# Designing a minibinder for a DUF4391 protein

The surface this binder covers is a patchwork of loops, strands and helix edges, where hydrophobic side chains sit beside charged and polar ones. It belongs to a DUF4391 domain-containing protein from Campylobacterota.

Target sequence: MQELINNLGLEASSKIDKKLFKKQFTENFSLSVADKKILTNDIESITLEYLLNKNTINIAPYTDAERDYSEIAFIKVEILSPNKLGQITSIVQNIPYPLIIFLACGTKLCINISPKRINKADSSKLVVQESHFSEWIDMQNHTKIEDAFLESLKAKHHPYTDLLAFFTSYLDKLIAFNASKYSGSLNPHANTKEILQNIQSVEAKITEAKSKIKKETSFSAKVNMNIELKKLSDKLNELKGSL

Starting binder, 66 residues: SIFLNRKERIDARKEIENYLKENGITKEFIDLSLDEKIKVLKSVAEKLKGGDESFLKVLLMHFIGQ

Co-folded model of the target and the binder:
């Protein structure tokens, strides 16, 4: 894990390597009681690895009426269990920059990349537009596709046009990696992101349908529910085939 | 405070520009010596947060990478 992060090929002047203490989160961000419990019990450490801006790397900032990519941070988060991955990530996303987050659980890695927009109600803040998690990678035993994805995280493979282009290129690699589970290669097309979102939506409906079937006591109702579950499964296979 | 929010970043950049202009400095902030950069950021911290040392530390991390 740390070797991967240290070998990203980012400018030395962008390396911060500062541990962020949990009390700094509770003092600086409005966290719920549930969030504070997660921060204490489920997060081992949070480290600011790199801060990219005009002064630390030779990549121009990007800002418009809706987006502020004048800074990007690379964050490492060591977690004790994957069970609350989404809630853990939401806490870390309070950091007021677009983030590339490396989540470590034992020998396994998950990456979160989430585009942000300027908060319309409070222009001093950024808000997550979309949250994207990679598939988990076992750093001790990974495939050739996983090797290629990990290599694609090196800065030299990304455009230095501006920080929005740089960040978006990392997101595109993550989306391509997630699609490779179904396509067998790291060759995304224009519709890859939309198809993956639809797959996730159908998978959620299948999970909900299975839960409802498990609770149902009427044989006749279960038959009808299984017909709908089959329709959802057929849709899922169609979507996977179109990657 | 451990990070600059968006408003703080905008305000800090504006005050850096004001300092350079007021002191007749024609170089860009990035081209200043380390000692000159620190002097500018101390002035920014004084104007925006009354010289708060915690805020100055965040400015140093953000604008110098320290």
């Amino acid at each position: 894990m740390q070797e991967l992060i240290n070998n990203l090929g980012l400018e030395a002047s962008s390396k911060i390597d500062k541990k962020l203490f949990k009390k700094q989160f509770t003092e600086n961000f409005s966290l719920s009681v549930a969030d504070k419990k997660i921060l204490t019990n489920d997060i081992e450490s949070i480290t600011l690895e790199y801060l990219l801006n005009k002064n630390t790397i030779n990549i121009a900032p990007y800002t418009d009426a809706e987006r502020d990519y004048s800074e990007i941070a690379f964050i490492k988060v060591e977690i004790l269990s994957p069970n609350k991955l989404g809630q853990i990530t939401s806490i870390v996303q309070n950091i007021p920059y677009p983030l590339i987050i490396f989540l470590a659980c034992g020998t396994k890695l998950c990456i979160n990349i989430s585009p942000k927009r300027i908060n319309k109600a409070d222009s001093s803040k950024l808000v997550v537009q979309e949250s994207h998690f990679s598939e988990w990678i076992d750093m001790q035993n990974h495939t050739k596709i996983e090797d290629a994805f990990l290599e694609s995280l090196k800065a030299k493979h990304h455009p230095y046009t501006d920080l929005l282009a740089f960040f978006t290129s990392y997101l595109d690699k993550l989306i391509a990696f997630n699609a490779s589970k179904y396509s067998g290669s790291l060759n995304p097309h224009a519709n890859t992101k939309e198809i993956l979102q639809n797959i996730q939506s159908v998978e959620a409906k299948i999970t909900e349908a299975k839960s409802k079937i498990k609770k149902e006591t009427s044989f006749s109702a279960k038959v009808n529910m299984n017909i709908e579950l089959k329709k959802l499964s057929d849709k899922l296979n169609e979507l996977k085939g179109s990657l | 405070s451990i990070f600059l929010n968006r408003k703080e970043r905008i305000d800090a950049r504006k005050e850096i520009e004001n300092y350079l202009k007021e002191n007749g400095i024609t170089k860009e902030f990035i081209d200043l010596s380390l000692d000159e950069k620190i002097k500018v950021l101390k002035s920014v911290a004084e104007k925006l947060k009354g010289g708060d040392e915690s805020f100055l530390k965040v400015l140093l991390m953000h604008f110098i990478g320290q």

Both the structures and the binding outcomes here are computed, with nothing measured. Each round mutates the baseline, the best binder so far.

## Round 1: N5Q

Problem: What does a longer amide do in the binder's opening loop?

Solution: N5Q is predicted to weaken binding. Binder N5 only grazes target P96 and S124, and the mutant cannot be placed reliably, so the contacts leave the loss unexplained. N5 stays.

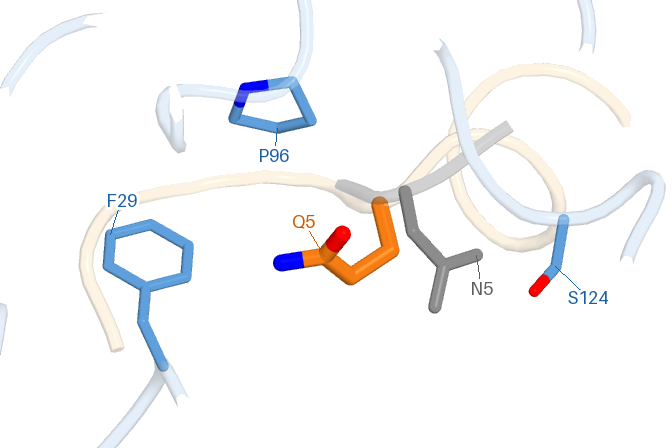
N5Q near target F29, P96 and S124, with the old side chain gray, the new one orange and target residues blue. In every panel, a dashed line is a polar contact in that particular model; the text counts only contacts that most of the models share.

## Round 2: F3Y/R6Y

Problem: How do tyrosines fare in the opening loop and helix 1?

Solution: F3Y/R6Y is computed to be strongly unfavorable. Binder F3 lies against target L20, I95, P96 and Y97, while binder R6 forms a salt bridge with target D68. The mutations add a hydroxyl at a hydrophobic patch and remove a positive charge. Either could hurt, but the mutant has no dependable pose. Neither is kept.

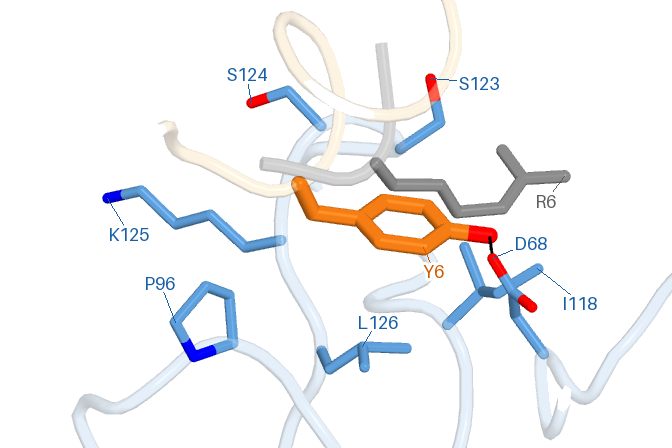
R6Y near target D68, I118, S123 and S124.

## Round 3: R13Y/F55Y

Problem: What about tyrosines in helices 1 and 3?

Solution: R13Y/F55Y is predicted to improve binding and becomes the baseline. Binder R13's salt bridge with target E71 gives way to a hydrogen bond from Y13, which also packs against target N53 and K54. Tyrosine may suit this spot by offering both a broad ring and a polar tip. Elsewhere, binder E17 gains a salt bridge with target K54. Binder position 55 makes no lasting target contact in either form, though this round cannot separate the two mutations.

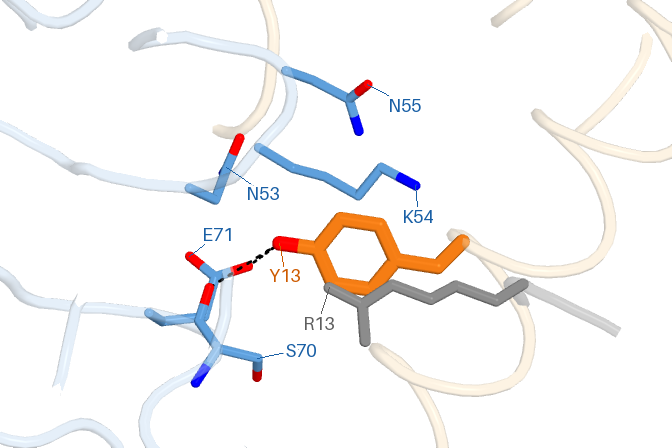
R13Y near target N53, K54 and E71.

## Round 4: I16Q

Problem: What happens when a hydrophobic residue in helix 1 turns polar?

Solution: I16Q is predicted to strengthen binding greatly and joins the baseline. Isoleucine only brushes target N55, whereas glutamine hydrogen-bonds to it. Giving the target's amide a polar partner likely outweighs the lost packing between binder Y13 and target N53.

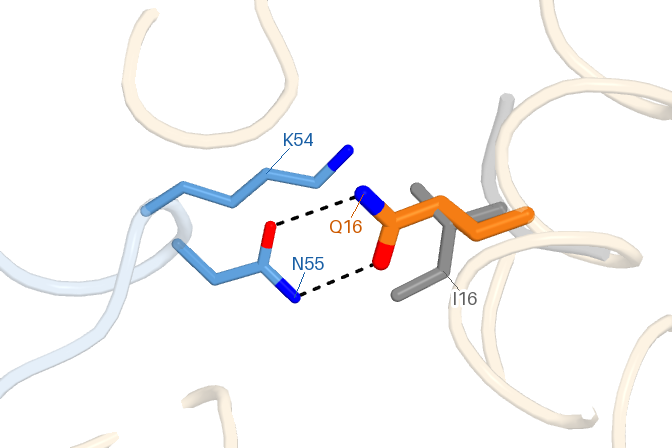
I16Q beside target K54 and N55.

## Round 5: S1R/Q16I

Problem: How does an N-terminal arginine combine with isoleucine back at position 16?

Solution: S1R/Q16I is predicted to impair binding severely and is dropped. Binder residue 1 skims target N28 either way, but residue 16 loses its hydrogen bond to target N55. Given round 4, that reversal is the likelier cause.

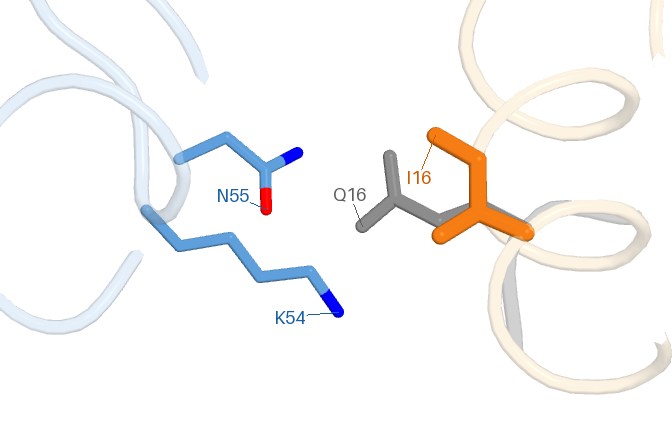
Q16I beside target K54 and N55.

## Round 6: H62N

Problem: What changes when an amide replaces a ring in helix 3?

Solution: H62N leaves predicted binding about the same, and H62 stays. Asparagine keeps the packing against target L51, the backbone hydrogen bond to target N53 and a hydrogen bond to target Y97. Histidine's bond to target E71 and its packing against Y97 disappear, suggesting that they are dispensable.

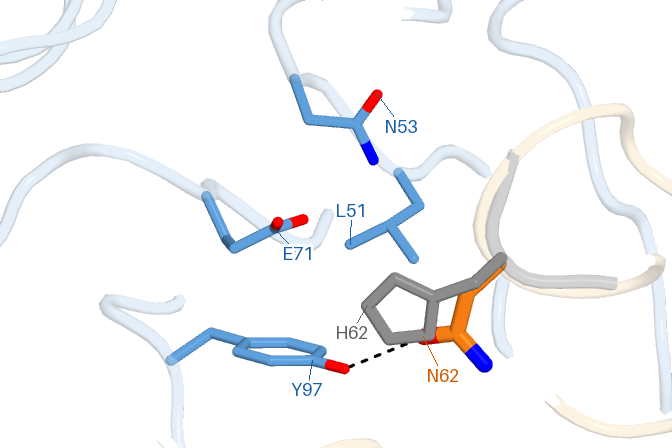
H62N among target L51, N53, E71 and Y97.

## Round 7: Y13R

Problem: What if position 13 alone returns to arginine?

Solution: Y13R is computed to be highly unfavorable. Both side chains rest against target K54, but arginine loses the hydrogen bond to target E71 without recovering its original salt bridge. Binder F3 also loses contact with target I95 and P96. Y13 stays, and now looks like the source of round 3's gain.

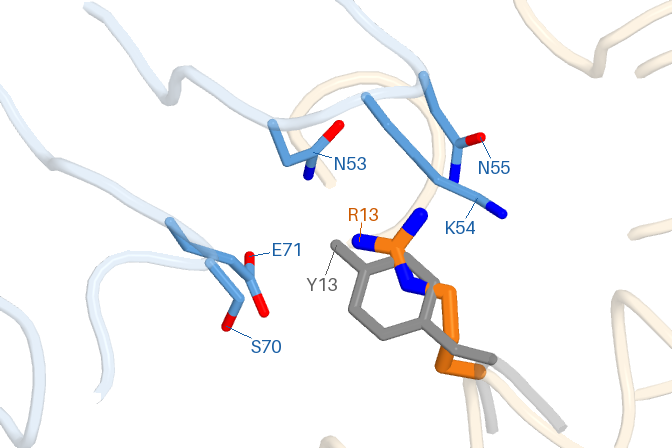
Y13R near target N53, K54 and E71.

## Round 8: E17S

Problem: What comes of swapping a helix 1 glutamate for serine?

Solution: E17S is predicted to weaken binding. The salt bridge with target K54 vanishes, and the short, neutral serine finds no stable partner. The charge pair appears useful, and E17 remains.

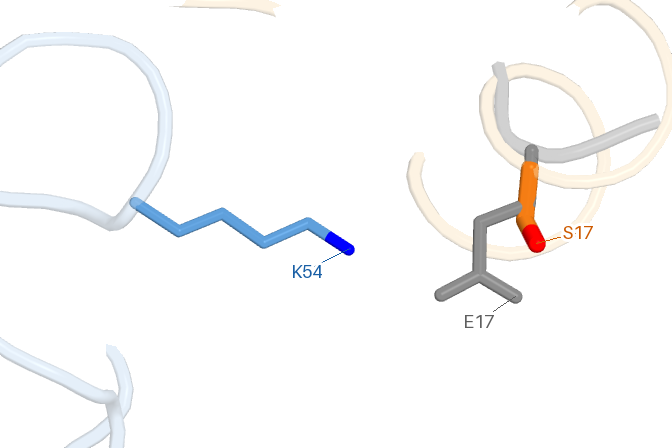
E17S beside target K54.

## Round 9: Y13L

Problem: How does leucine compare with tyrosine at position 13?

Solution: Y13L is predicted to impair binding sharply and is discarded. Tyrosine packs against target K54 and hydrogen-bonds to target E71, a bond that leucine's side chain cannot make. With the mutant's placement uncertain, this is only a plausible explanation.

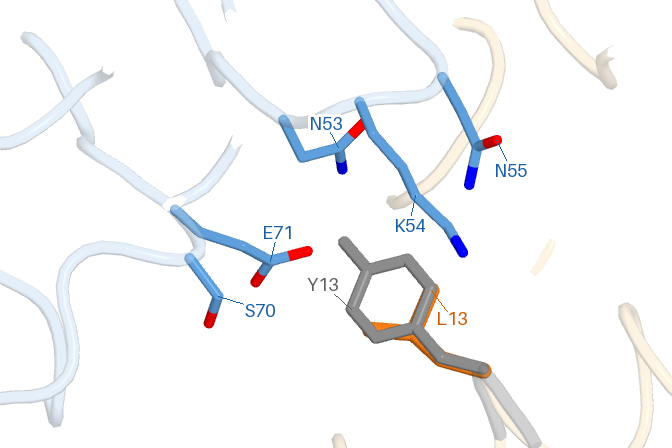
Y13L near target N53, K54 and E71.

## Round 10: F63Y/Q66I

Problem: What do an added hydroxyl in helix 3 and a hydrophobic last residue do?

Solution: F63Y/Q66I is computed to be roughly neutral, so the baseline stands. Either ring at binder position 63 lies against target N53 and N55, and the hydroxyl finds no new partner. Binder residue 66 goes from no persistent contact to a glancing one with target K18.

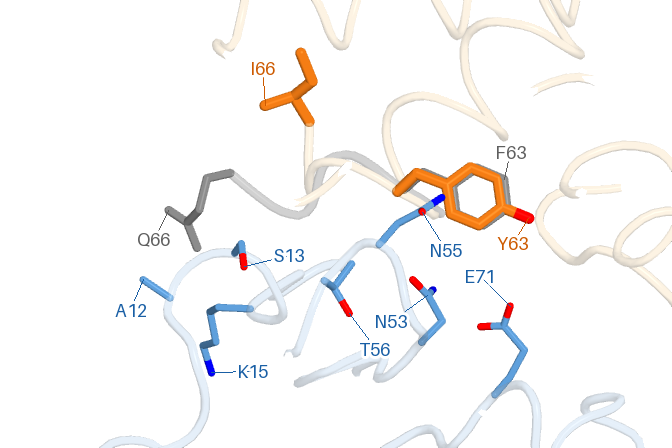
F63Y/Q66I with target S13, K15, N53 and N55.

## Round 11: I30L

Problem: Does side-chain branching matter at loop position 30?

Solution: I30L is predicted to weaken binding greatly. Binder I30 fits against target N55, T56 and I57, while leucine holds no steady contact. The pose shifts, and binder F3 loses its packing with target I95 and P96. Because the two side chains are isomers, shape is the probable cause. I30 stays.

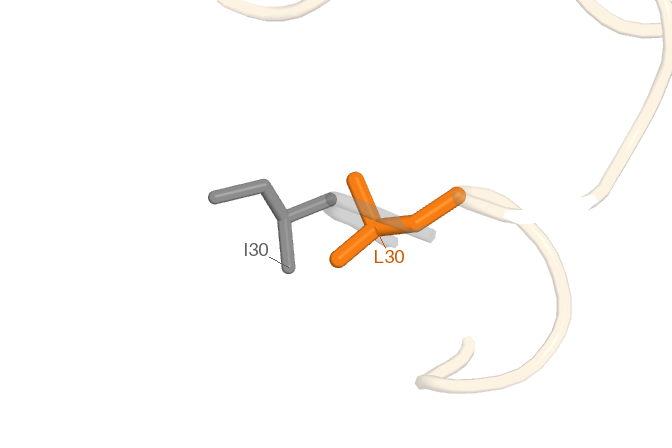
I30L, with the old binder overlaid on the new pose and no target residue close enough to draw.

## Round 12: F3L/G65E

Problem: What follows from leucine in the opening loop and an acid in the tail?

Solution: F3L/G65E is computed to be very unfavorable and is set aside. Binder F3 touches target L20, F29, I95, P96 and Y97; leucine keeps only I95 and Y97. Binder residue 65 moves from grazing target K15 and I16 to packing against target S13, and binder H62 loses two hydrogen bonds. Either mutation could be responsible.

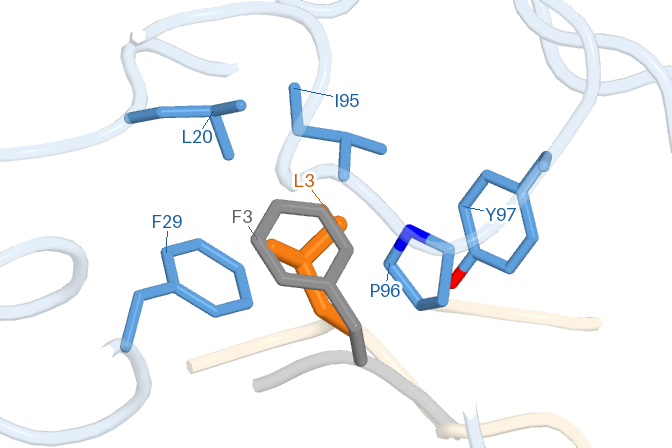
F3L among target L20, F29, I95, P96 and Y97.

## Round 13: Q16I/K57E

Problem: How does isoleucine at position 16 fare alongside a charge reversal in helix 3?

Solution: Q16I/K57E is predicted to weaken binding substantially, and neither mutation is kept. Binder residue 57 has no sustained target contact with either charge. Residue 16 again loses its hydrogen bond to target N55, the likely cause in light of rounds 4 and 5.

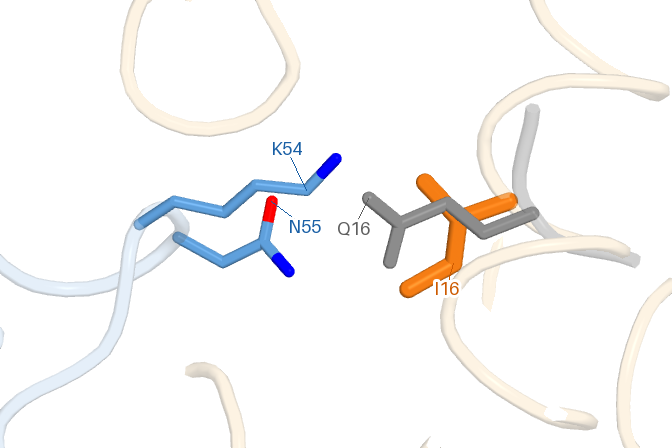
Q16I next to target K54 and N55.

## Round 14: F3I/H62T

Problem: What if two rings become beta-branched side chains?

Solution: Predicted binding is essentially unchanged by F3I/H62T, and the baseline holds. Binder I3 keeps all of phenylalanine's partners except target F29, apparently covering the patch better than leucine does. Binder T62 loses its bonds to target E71 and Y97 but, like asparagine, retains the packing against target L51 and the backbone bond to target N53.

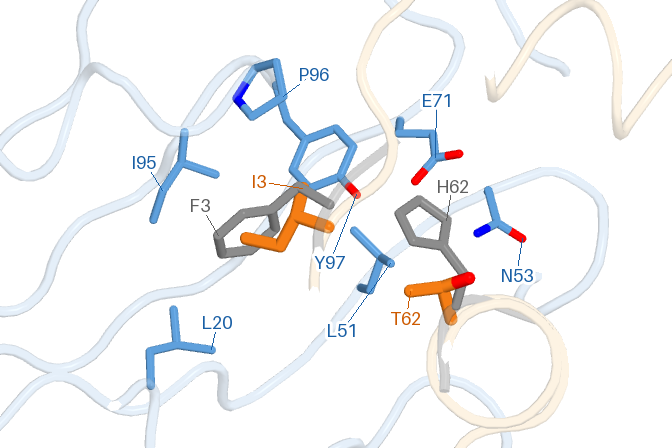
F3I/H62T with target L20, L51, N53, I95 and Y97.

## Round 15: L4V/R6H

Problem: What do shorter side chains do around the start of helix 1?

Solution: L4V/R6H is predicted to impair binding heavily and is dropped. Binder residue 4 keeps its backbone hydrogen bond to target Y97. Binder H6 still contacts target D68 and I118, but a hydrogen bond replaces the salt bridge, and the bonds to the backbone of target S123 and S124 are gone. Losing arginine's reach and charge probably matters most, although neither mutation is tested alone.

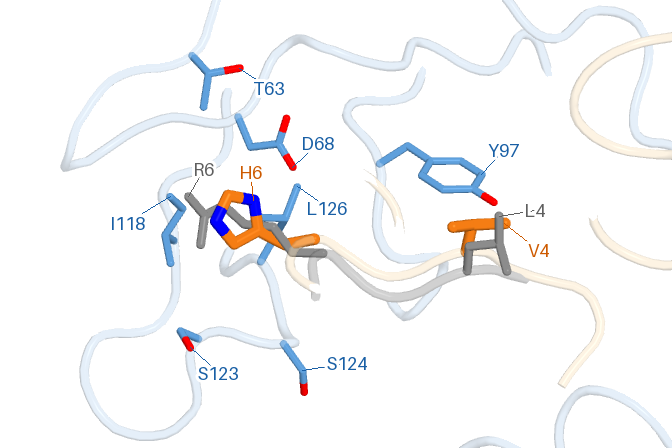
L4V/R6H with target D68, Y97, I118, S123 and S124.

## Round 16: G65E

Problem: What does glutamate in the tail do by itself?

Solution: G65E is computed to be unfavorable, so G65 stays. Faint contacts with target K15 and I16 become faint contacts with target S13 and K15, which explains little; glycine's flexibility may matter. The loss is smaller than in round 12, suggesting that F3L adds to the damage there.

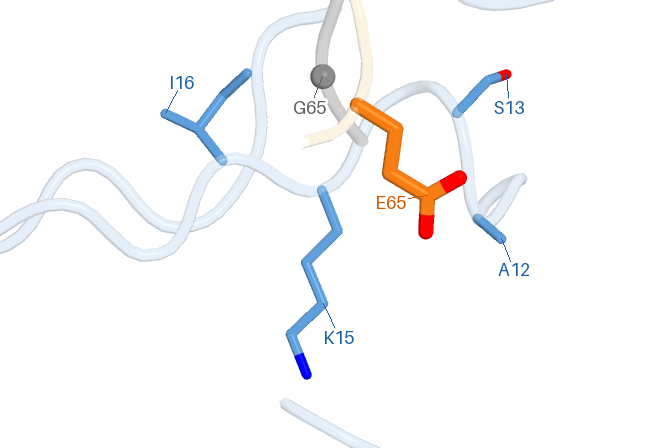
G65E near target A12, S13, K15 and I16.

## What this target wants

The best design comes from round 4. It carries R13Y/I16Q/F55Y and is predicted to bind far better than the start, with a confidently modeled interface.

Final sequence: SIFLNRKERIDAYKEQENYLKENGITKEFIDLSLDEKIKVLKSVAEKLKGGDESYLKVLLMHFIGQ

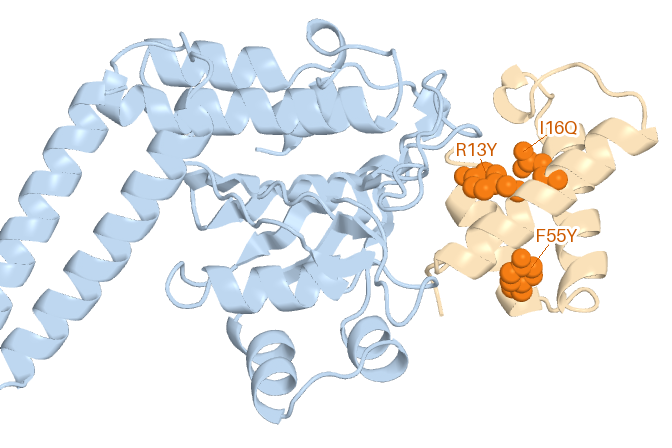
The final complex, with the target pale blue, the binder pale orange and the R13Y/I16Q/F55Y side chains as orange spheres.

Along binder helix 1, the predictions favor matched polar chemistry: arginine at 6 for target D68, tyrosine at 13 for target K54 and E71, glutamine at 16 for target N55, and glutamate at 17 for target K54. Binder R9 also pairs with target D68, though it is never varied.

At the binder's hydrophobic positions, they favor particular shapes: phenylalanine, or perhaps isoleucine, at 3 for the patch around target I95, and isoleucine at 30 for target N55 to I57. Binder position 62 accepts smaller polar residues, and 63 appears to accept tyrosine as well as phenylalanine.

In the binder, the predictions argue against leucine at 13, 30 and probably 3, arginine at 13, isoleucine at 16 and serine at 17. They also favor keeping N5 and G65, even though both hardly touch the target.